# Edits to a helical minibinder against NrdR

The target was NrdR from Desulfatibacillum aliphaticivorans, a transcriptional repressor of ribonucleotide reductase genes. Its site was a mostly helical surface near the C-terminus, addressed by a 67-residue minibinder with two helices. All structures and binding effects described here were computed, and none was tested experimentally.

Target sequence: MKCPYCGETEDKVIDSRQGKEADVIRRRRECLSCSRRFTTYEKVEDMPLVIIKKDGRREVFNGEKVRAGMLRACEKRNISVHVIDEFIEQLERDLRETGEKEVPSHQVGEAIMNKLHELDDVAYVRFASVYREFKHVNDFISELKYLLKQQQKGGK

Starting binder: SDLEEEFERLQQEMVAVMEILVELVDKFKAAGGKDKEIIKKIEAYIKILEKLLEKAKKVNAAREAAQ

Here is the predicted structure of the unmutated complex.
């Protein structure tokens, strides 16, 4: 690291400590030229996720927007806000792990729909209707018809 | 504009019907799948939902064509 005192670039690390959440490493460094000490911080490069809308427009992934939509779908349902918050954190992490800087909005929508379907059928259908995802409404109808046929045939 | 309002109304109706269906399915399972009155209600509401969905698709297609 360039020494802030003499400008030379050779140093040694004399101490390293993790931040509370292990997302930052604090290093104490000693310049090999002037022996003065300074502190540096290392963190993972923060790269924004870009969502590509159906019309081709781009916007940065906004976890609060996703949260608001999911909470609206879950209104008056017995679903923990913590479950929703954990899902959004995992969703963002999963999207970043693909290595893609740009993600189609339909991929984000499908992930949300799959989670809501796991959590609550009412929240799932509310979200599907708002996002004009007719496929999911059709899937709900097909599931109901299959359930009725299985019971009639199996009667027992 | 008017198509947007019609679409929103259809969405609200579909949600209301789906919520009824979820509750009826819960009752259907609790009754062991043998309550014929519940089955008839589920079948009737499925038909209502299918009609609402068909209308919603038509209104949405008309809305997109008007863009």
């Amino acid at each position: 690291m360039k020494c802030p005192y003499c400008g030379e670039t050779e140093d040694k690390v004399i101490d390293s400590r993790q931040g509370k959440e292990a997302d930052v490493i604090r290093r104490r460094r000693e310049c090999l030229s002037c022996s003065r000490r300074f502190t540096t911080y290392e963190k993972v490069e923060d790269m924004p996720l870009v969502i590509i809308k159906k019309d081709g427009r781009r916007e940065v992934f906004n976890g609060e927007k996703v949260r608001a939509g999911m909470l609206r779908a879950c209104e008056k349902r017995n679903i923990s806000v913590h479950v929703i918050d954990e899902f959004i954190e995992q969703l963002e992490r999963d999207l970043r792990e693909t290595g893609e800087k740009e993600v189609p909005s339909h991929q984000v929508g499908e992930a949300i729909m799959n989670k809501l379907h796991e959590l609550d059928d009412v929240a799932y259908v509310r979200f599907a209707s708002v996002y004009r995802e007719f496929k999911h409404v059709n899937d709900f109808i097909s599931e109901l018809k299959y359930l009725l046929k299985q019971q009639q045939k199996g009667g027992k | 504009s008017d198509l947007e309002e019609e679409f929103e109304r259809l969405q609200q109706e579909m949600v209301a019907v789906m919520e009824i269906l979820v509750e009826l399915v819960d009752k259907f399972k609790a009754a062991g799948g043998k309550d014929k009155e519940i089955i008839k209600k589920i079948e009737a509401y499925i038909k209502i939902l299918e009609k609402l969905l068909e209308k919603a698709k038509k209104v949405n297609a008309a809305r997109e064509a008007a863009q």

The site combined hydrophobic target residues, including V125, F134, V137, F140, I141, L144 and L148, with the charged R126, R132 and K145. Each mutant was made from the incumbent, the best binder so far, and compared with it.

## E19R, I46M and E50M

With E19R, I46M and E50M, computed binding went down. Binder M46 touched more of the target than isoleucine had, but the salt bridges from E19 to target R126 and from E50 to target K145 disappeared, and R19 approached target R77. Poorer charge pairing may have outweighed the extra packing.

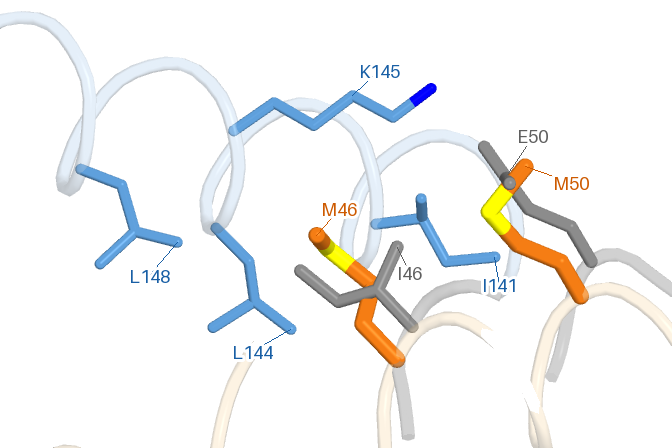
I46M and E50M beside target I141, L144, K145 and L148, with old side chains gray, new ones orange and target residues blue. Each close-up shows one of several predicted models, with close polar atoms joined by dashes; some don't hold up in repeat predictions, and the text doesn't count them.

## K57Q

K57Q, in helix 2, left the ranking essentially unchanged. Glutamine rested against target F134 as lysine had, suggesting that the charge was dispensable.

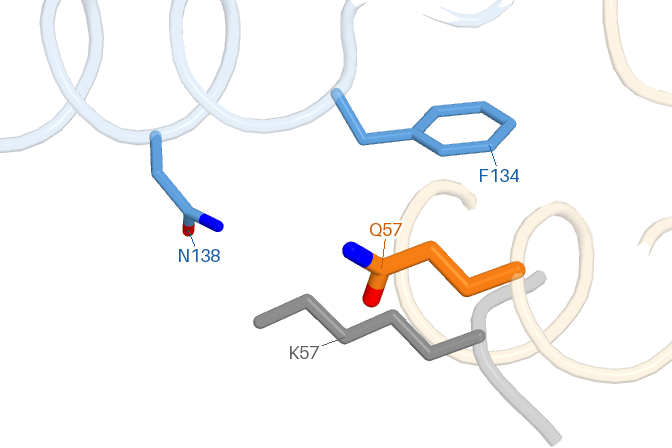
K57Q with target F134 and N138.

## I46M, L49A and L53F

Combining I46M, L49A and L53F ranked far worse, and the complex could not be modeled reliably. The original helix 2 residues had covered target F134, V137, F140, I141, L144 and K145. Shrinking one leucine while enlarging another may have spoiled that fit.

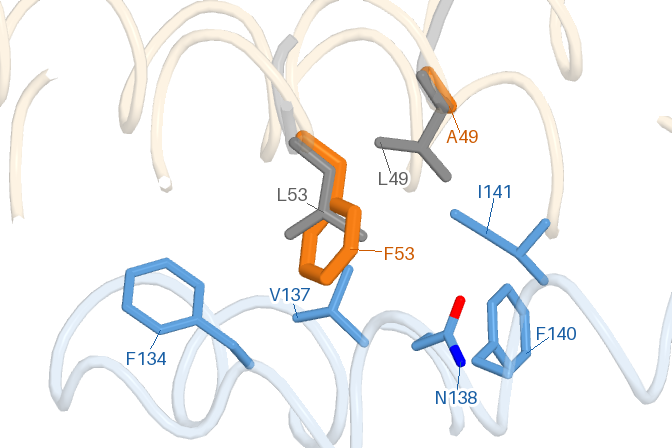
L53F and L49A with target F134, V137, N138, F140 and I141.

## L49F

L49F raised computed binding and became the incumbent. Leucine had touched target F140 and I141; phenylalanine kept I141 and reached V125 and V137. The larger ring plausibly filled vacant hydrophobic space, although binder M18 and L21 lost contacts.

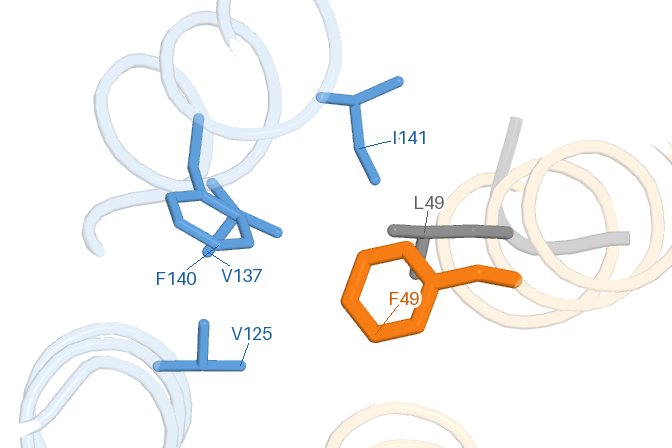
L49F among target V125, V137, F140 and I141.

## I42M

The I42M mutant ranked about level with the incumbent and was not kept. Methionine preserved the helix 2 contact with target L148, and a new hydrogen bond from binder E43 to target Q152 brought no evident benefit.

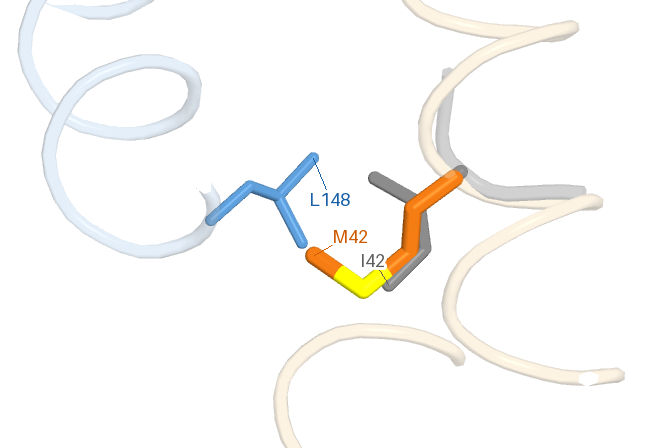
I42M beside target L148.

## K34F

Computed binding fell with K34F, in the loop between the binder's helices. Lysine had grazed target G155, whereas phenylalanine lay against it. A glycine near the chain end probably offered too little surface to shelter an aromatic ring.

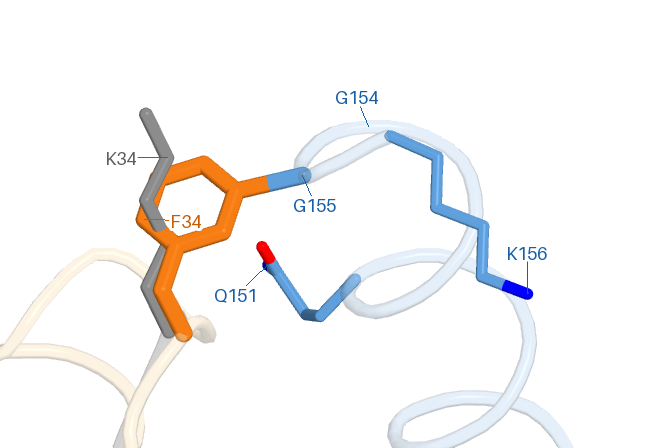
K34F near target Q151, G154, G155 and K156.

## L21F

L21F, in helix 1, ranked worse. The ring turned a marginal contact with target L144 into a firm one, and binder I42 also reached that residue. These gains did not explain the decline.

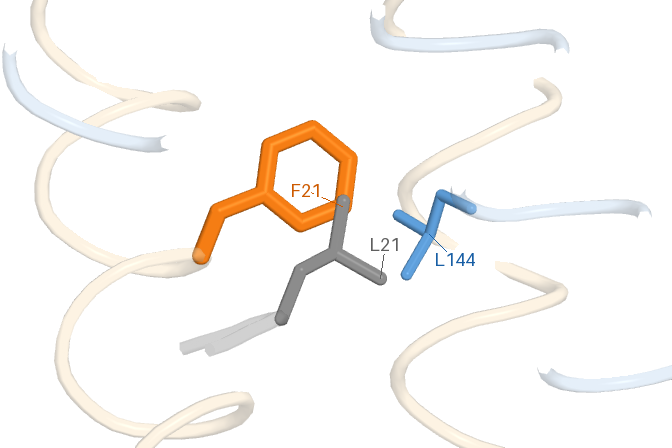
L21F beside target L144.

## E19R, E43Q and L53F

Together, E19R, E43Q and L53F sent computed binding sharply down, leaving no trustworthy binding arrangement. Previously, E19 had touched target V122, E43 had skirted target L148 and Q152, and L53 had met target F134 and V137. Both mutants containing L53F had now lost their pose, which made its bulk suspect without isolating it.

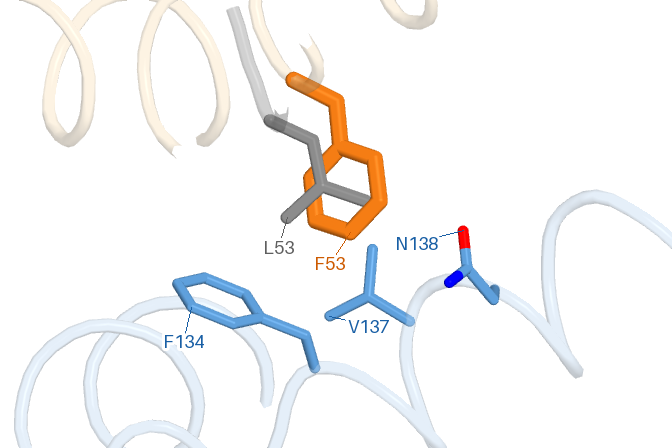
L53F with target F134, V137 and N138.

## E8D and Q11W

E8D with Q11W ranked better, and both helix 1 edits were carried forward. Glutamine had touched target S129 and V130; tryptophan spread across S129, R132, E133, F134 and V137 and hydrogen-bonded to the A128 backbone. Binder position 8, previously disengaged, took over the salt bridge to target R132 from binder E4. The broad indole surface was a plausible source of the gain, though neither edit was tested alone.

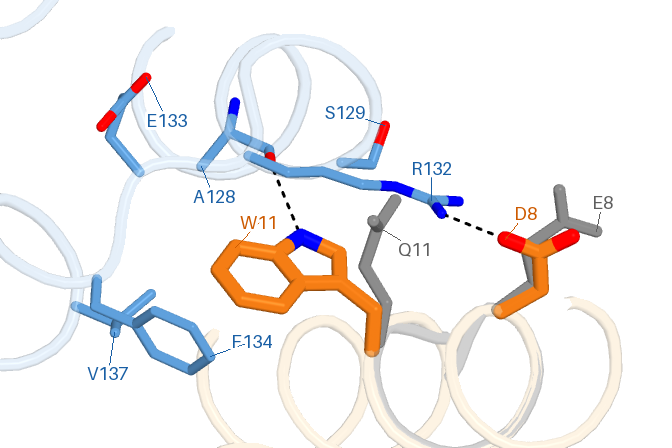
Q11W and E8D with target A128, S129, R132, E133, F134 and V137, the old binder overlaid on the new pose.

## F28H and K57S

F28H and K57S made no appreciable difference to computed binding and were dropped. Histidine kept target Q151 but released L147 and L148, while serine only brushed target F134. These peripheral contacts apparently contributed little.

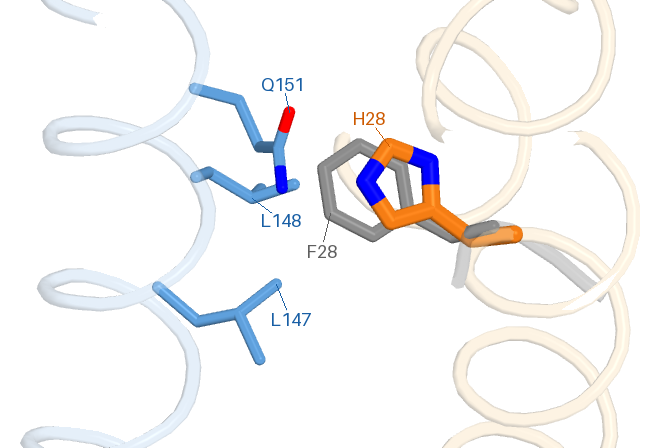
F28H with target L147, L148 and Q151.

## F7N and D8N

The ranking held steady with F7N and D8N, so the incumbent remained. Binder position 7 lost target F134, and a hydrogen bond replaced the salt bridge from position 8 to target R132. Binder W11 also lost contacts, but E19 regained its pairing with target R126, perhaps compensating.

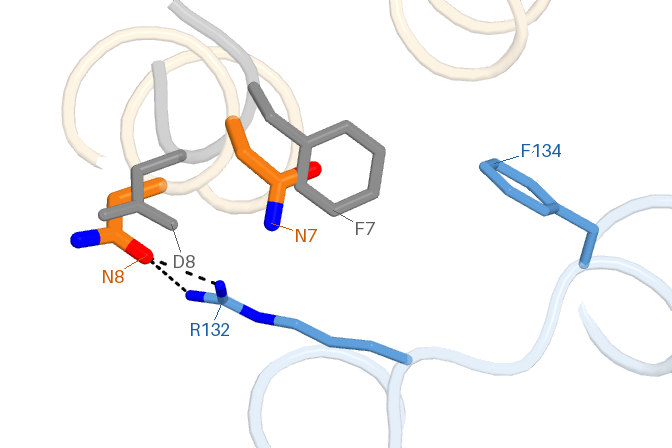
F7N and D8N with target R132 and F134.

## I42L

I42L lowered computed binding. Leucine touched target L148 just as isoleucine had, and binder L53 and K57 gained contacts. Since methionine had been tolerated here, the contacts offered no clear explanation.

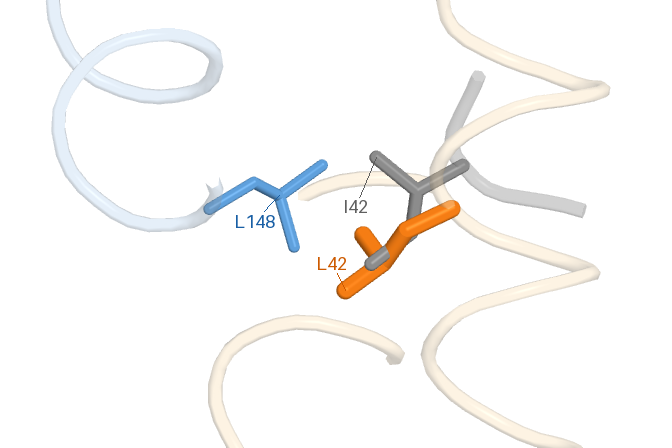
I42L beside target L148.

## F7R and F49Y

The mutant carrying F7R and F49Y ranked far worse. Arginine gave up target F134 and placed a positive charge near target R132. Tyrosine retained target V137 and I141 and hydrogen-bonded to N138, but binder W11 lost much of its hold. Charge repulsion or the cost of accommodating a hydroxyl among hydrophobic residues could have been responsible.

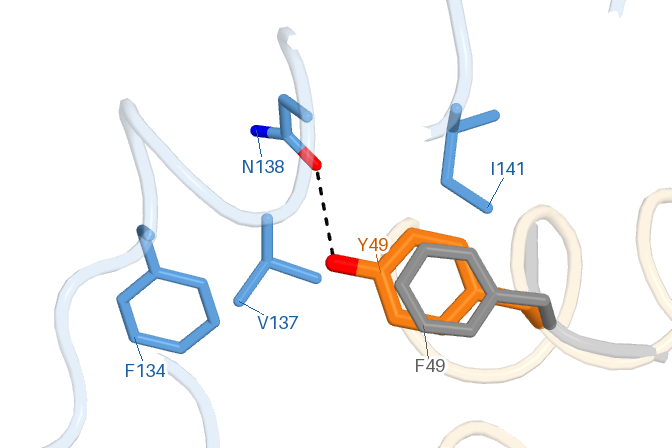
F49Y with target F134, V137, N138 and I141.

## D8S, F28L and E43N

Computed binding stayed about the same with D8S, F28L and E43N, and none was retained. Serine replaced the salt bridge to target R132 with a hydrogen bond. Leucine only grazed target L148, surrendering the ring's contacts with L147 and Q151, and binder position 43 remained marginal. The ends of the interface again seemed permissive.

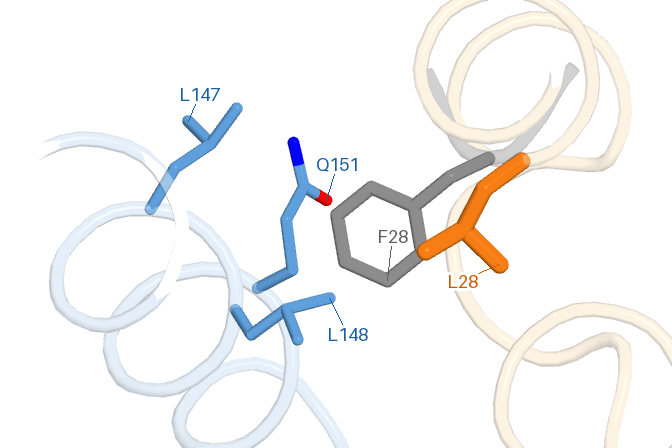
F28L with target L147, L148 and Q151.

## E5R

E5R neither raised nor lowered the ranking appreciably. Neither side chain made lasting contact with the target, which probably explained why this charge reversal in helix 1 was tolerated.

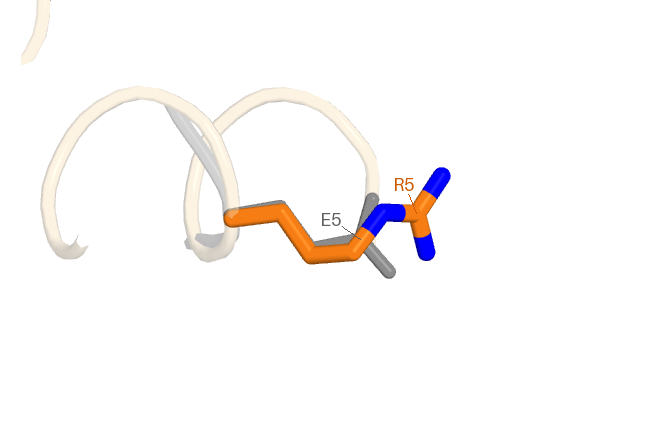
E5R, with no target residue close enough to draw.

## V22I, F49L and K57Q

With V22I, F49L and K57Q, computed binding went up, and all three entered the incumbent. Isoleucine added target V122 and V125 to valine's contacts with D121 and F140. Leucine kept target V137 and I141 while recovering F140, and glutamine stayed against target F134. Binder E19 again paired with target R126. Because K57Q alone had been neutral, the gain more likely came from the hydrophobic edits.

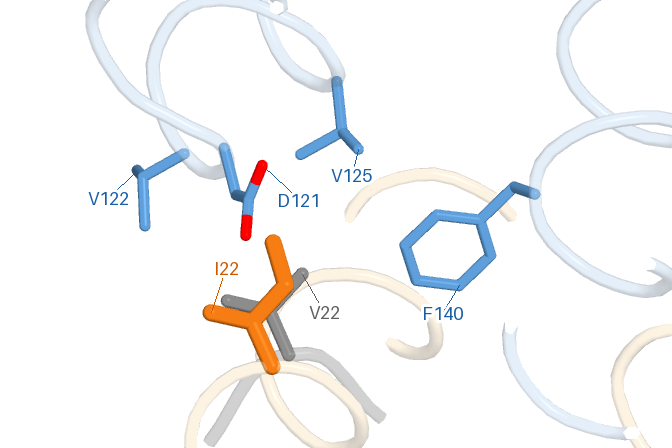
V22I among target D121, V122, V125 and F140.

## L49F in the I22 background

Reintroducing L49F ranked worse, so leucine stayed. Phenylalanine kept target V137 and I141 but lost F140, and the salt bridge from binder E19 to target R126 disappeared. The edit that had helped earlier thus depended on its surroundings. With binder W11 and I22 now reaching target V137 and V125, the space that once suited the ring may already have been occupied.

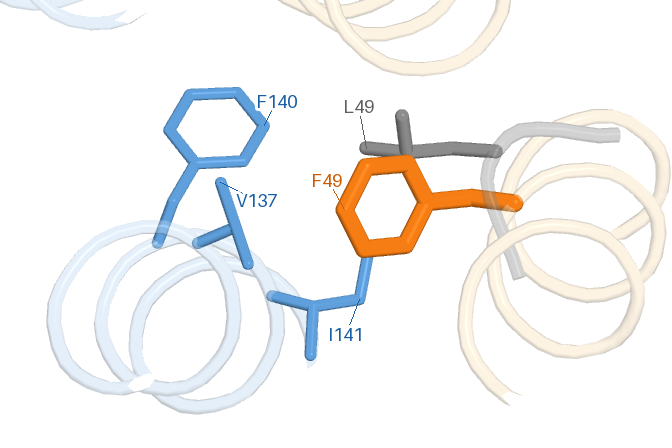
L49F with target V137, F140 and I141.

## A31S, K36P and K58E

A31S, K36P and K58E left computed binding roughly where it was and were not adopted. None of these binder positions engaged the target consistently, before or after editing.

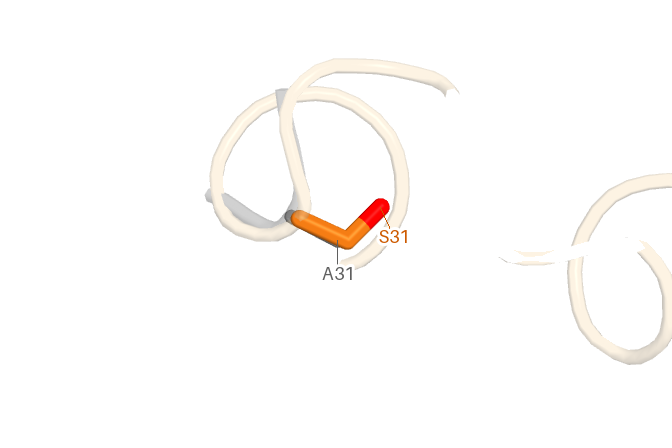
A31S, with no target residue near enough to show.

## V15I and L21F

Computed binding dropped steeply with V15I and L21F. Isoleucine kept target S129 but lost V125, while phenylalanine touched target F140 and L144 as leucine had. Binder W11 shifted toward target S129 and away from A128, E133 and V137. Added bulk may have displaced helix 1, although the two edits' shares could not be separated.

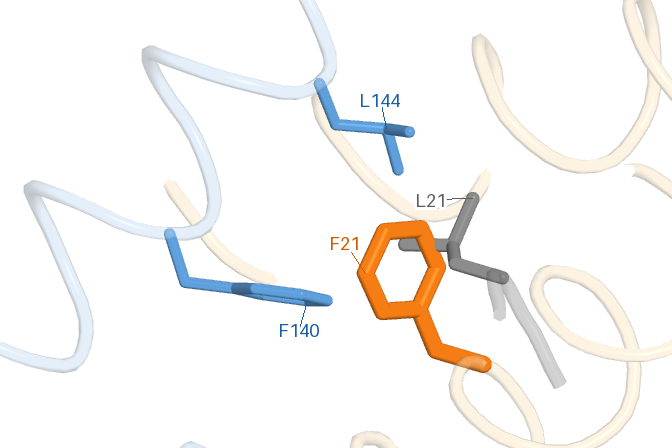
L21F with target F140 and L144.

## The final design and what the target favored

The best design overall carried E8D, Q11W, V22I and K57Q. It ranked far better than the starting binder, with a confidently predicted interface.

Final binder: SDLEEEFDRLWQEMVAVMEILIELVDKFKAAGGKDKEIIKKIEAYIKILEKLLEKAQKVNAAREAAQ

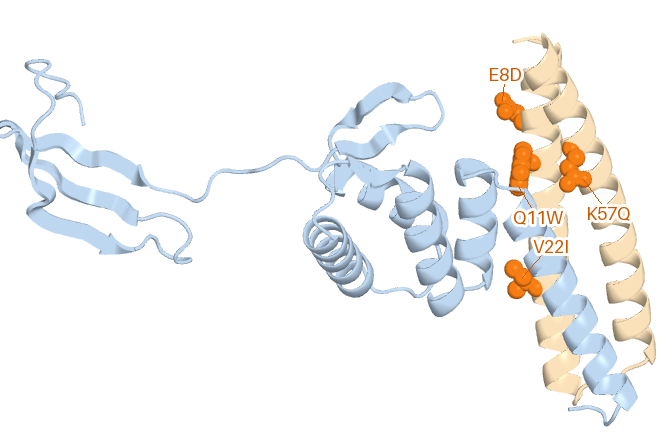
The final complex, with the target pale blue, the binder pale orange and side chains that differ from the start as orange spheres.

The predictions favored a closely fitted hydrophobic core. Binder W11 supplied a broad aromatic surface against target A128, R132 to F134, and V137. Binder V15, M18, L21 and I22 provided aliphatic cover for target V125, F140 and L144, while I42, I46, L49 and L53 followed the target surface from L148 to F134. Once W11 and I22 were present, leucine was preferred to phenylalanine at position 49.

Around this core, the models favored complementary charge, with binder D8, E19 and E50 facing target R132, R126 and K145, although position 8 also accepted neutral hydrogen-bonding residues. Binder positions 28 and 57 were tolerant.

The predictions argued against phenylalanine at binder positions 21 and 34 and leucine at 42. Evidence from combined edits also cautioned against phenylalanine at 53, alanine or tyrosine at 49, isoleucine at 15, and arginine at 7 or 19, near the target's own arginines. Larger side chains were favored only where the surrounding interface appeared to have room for them.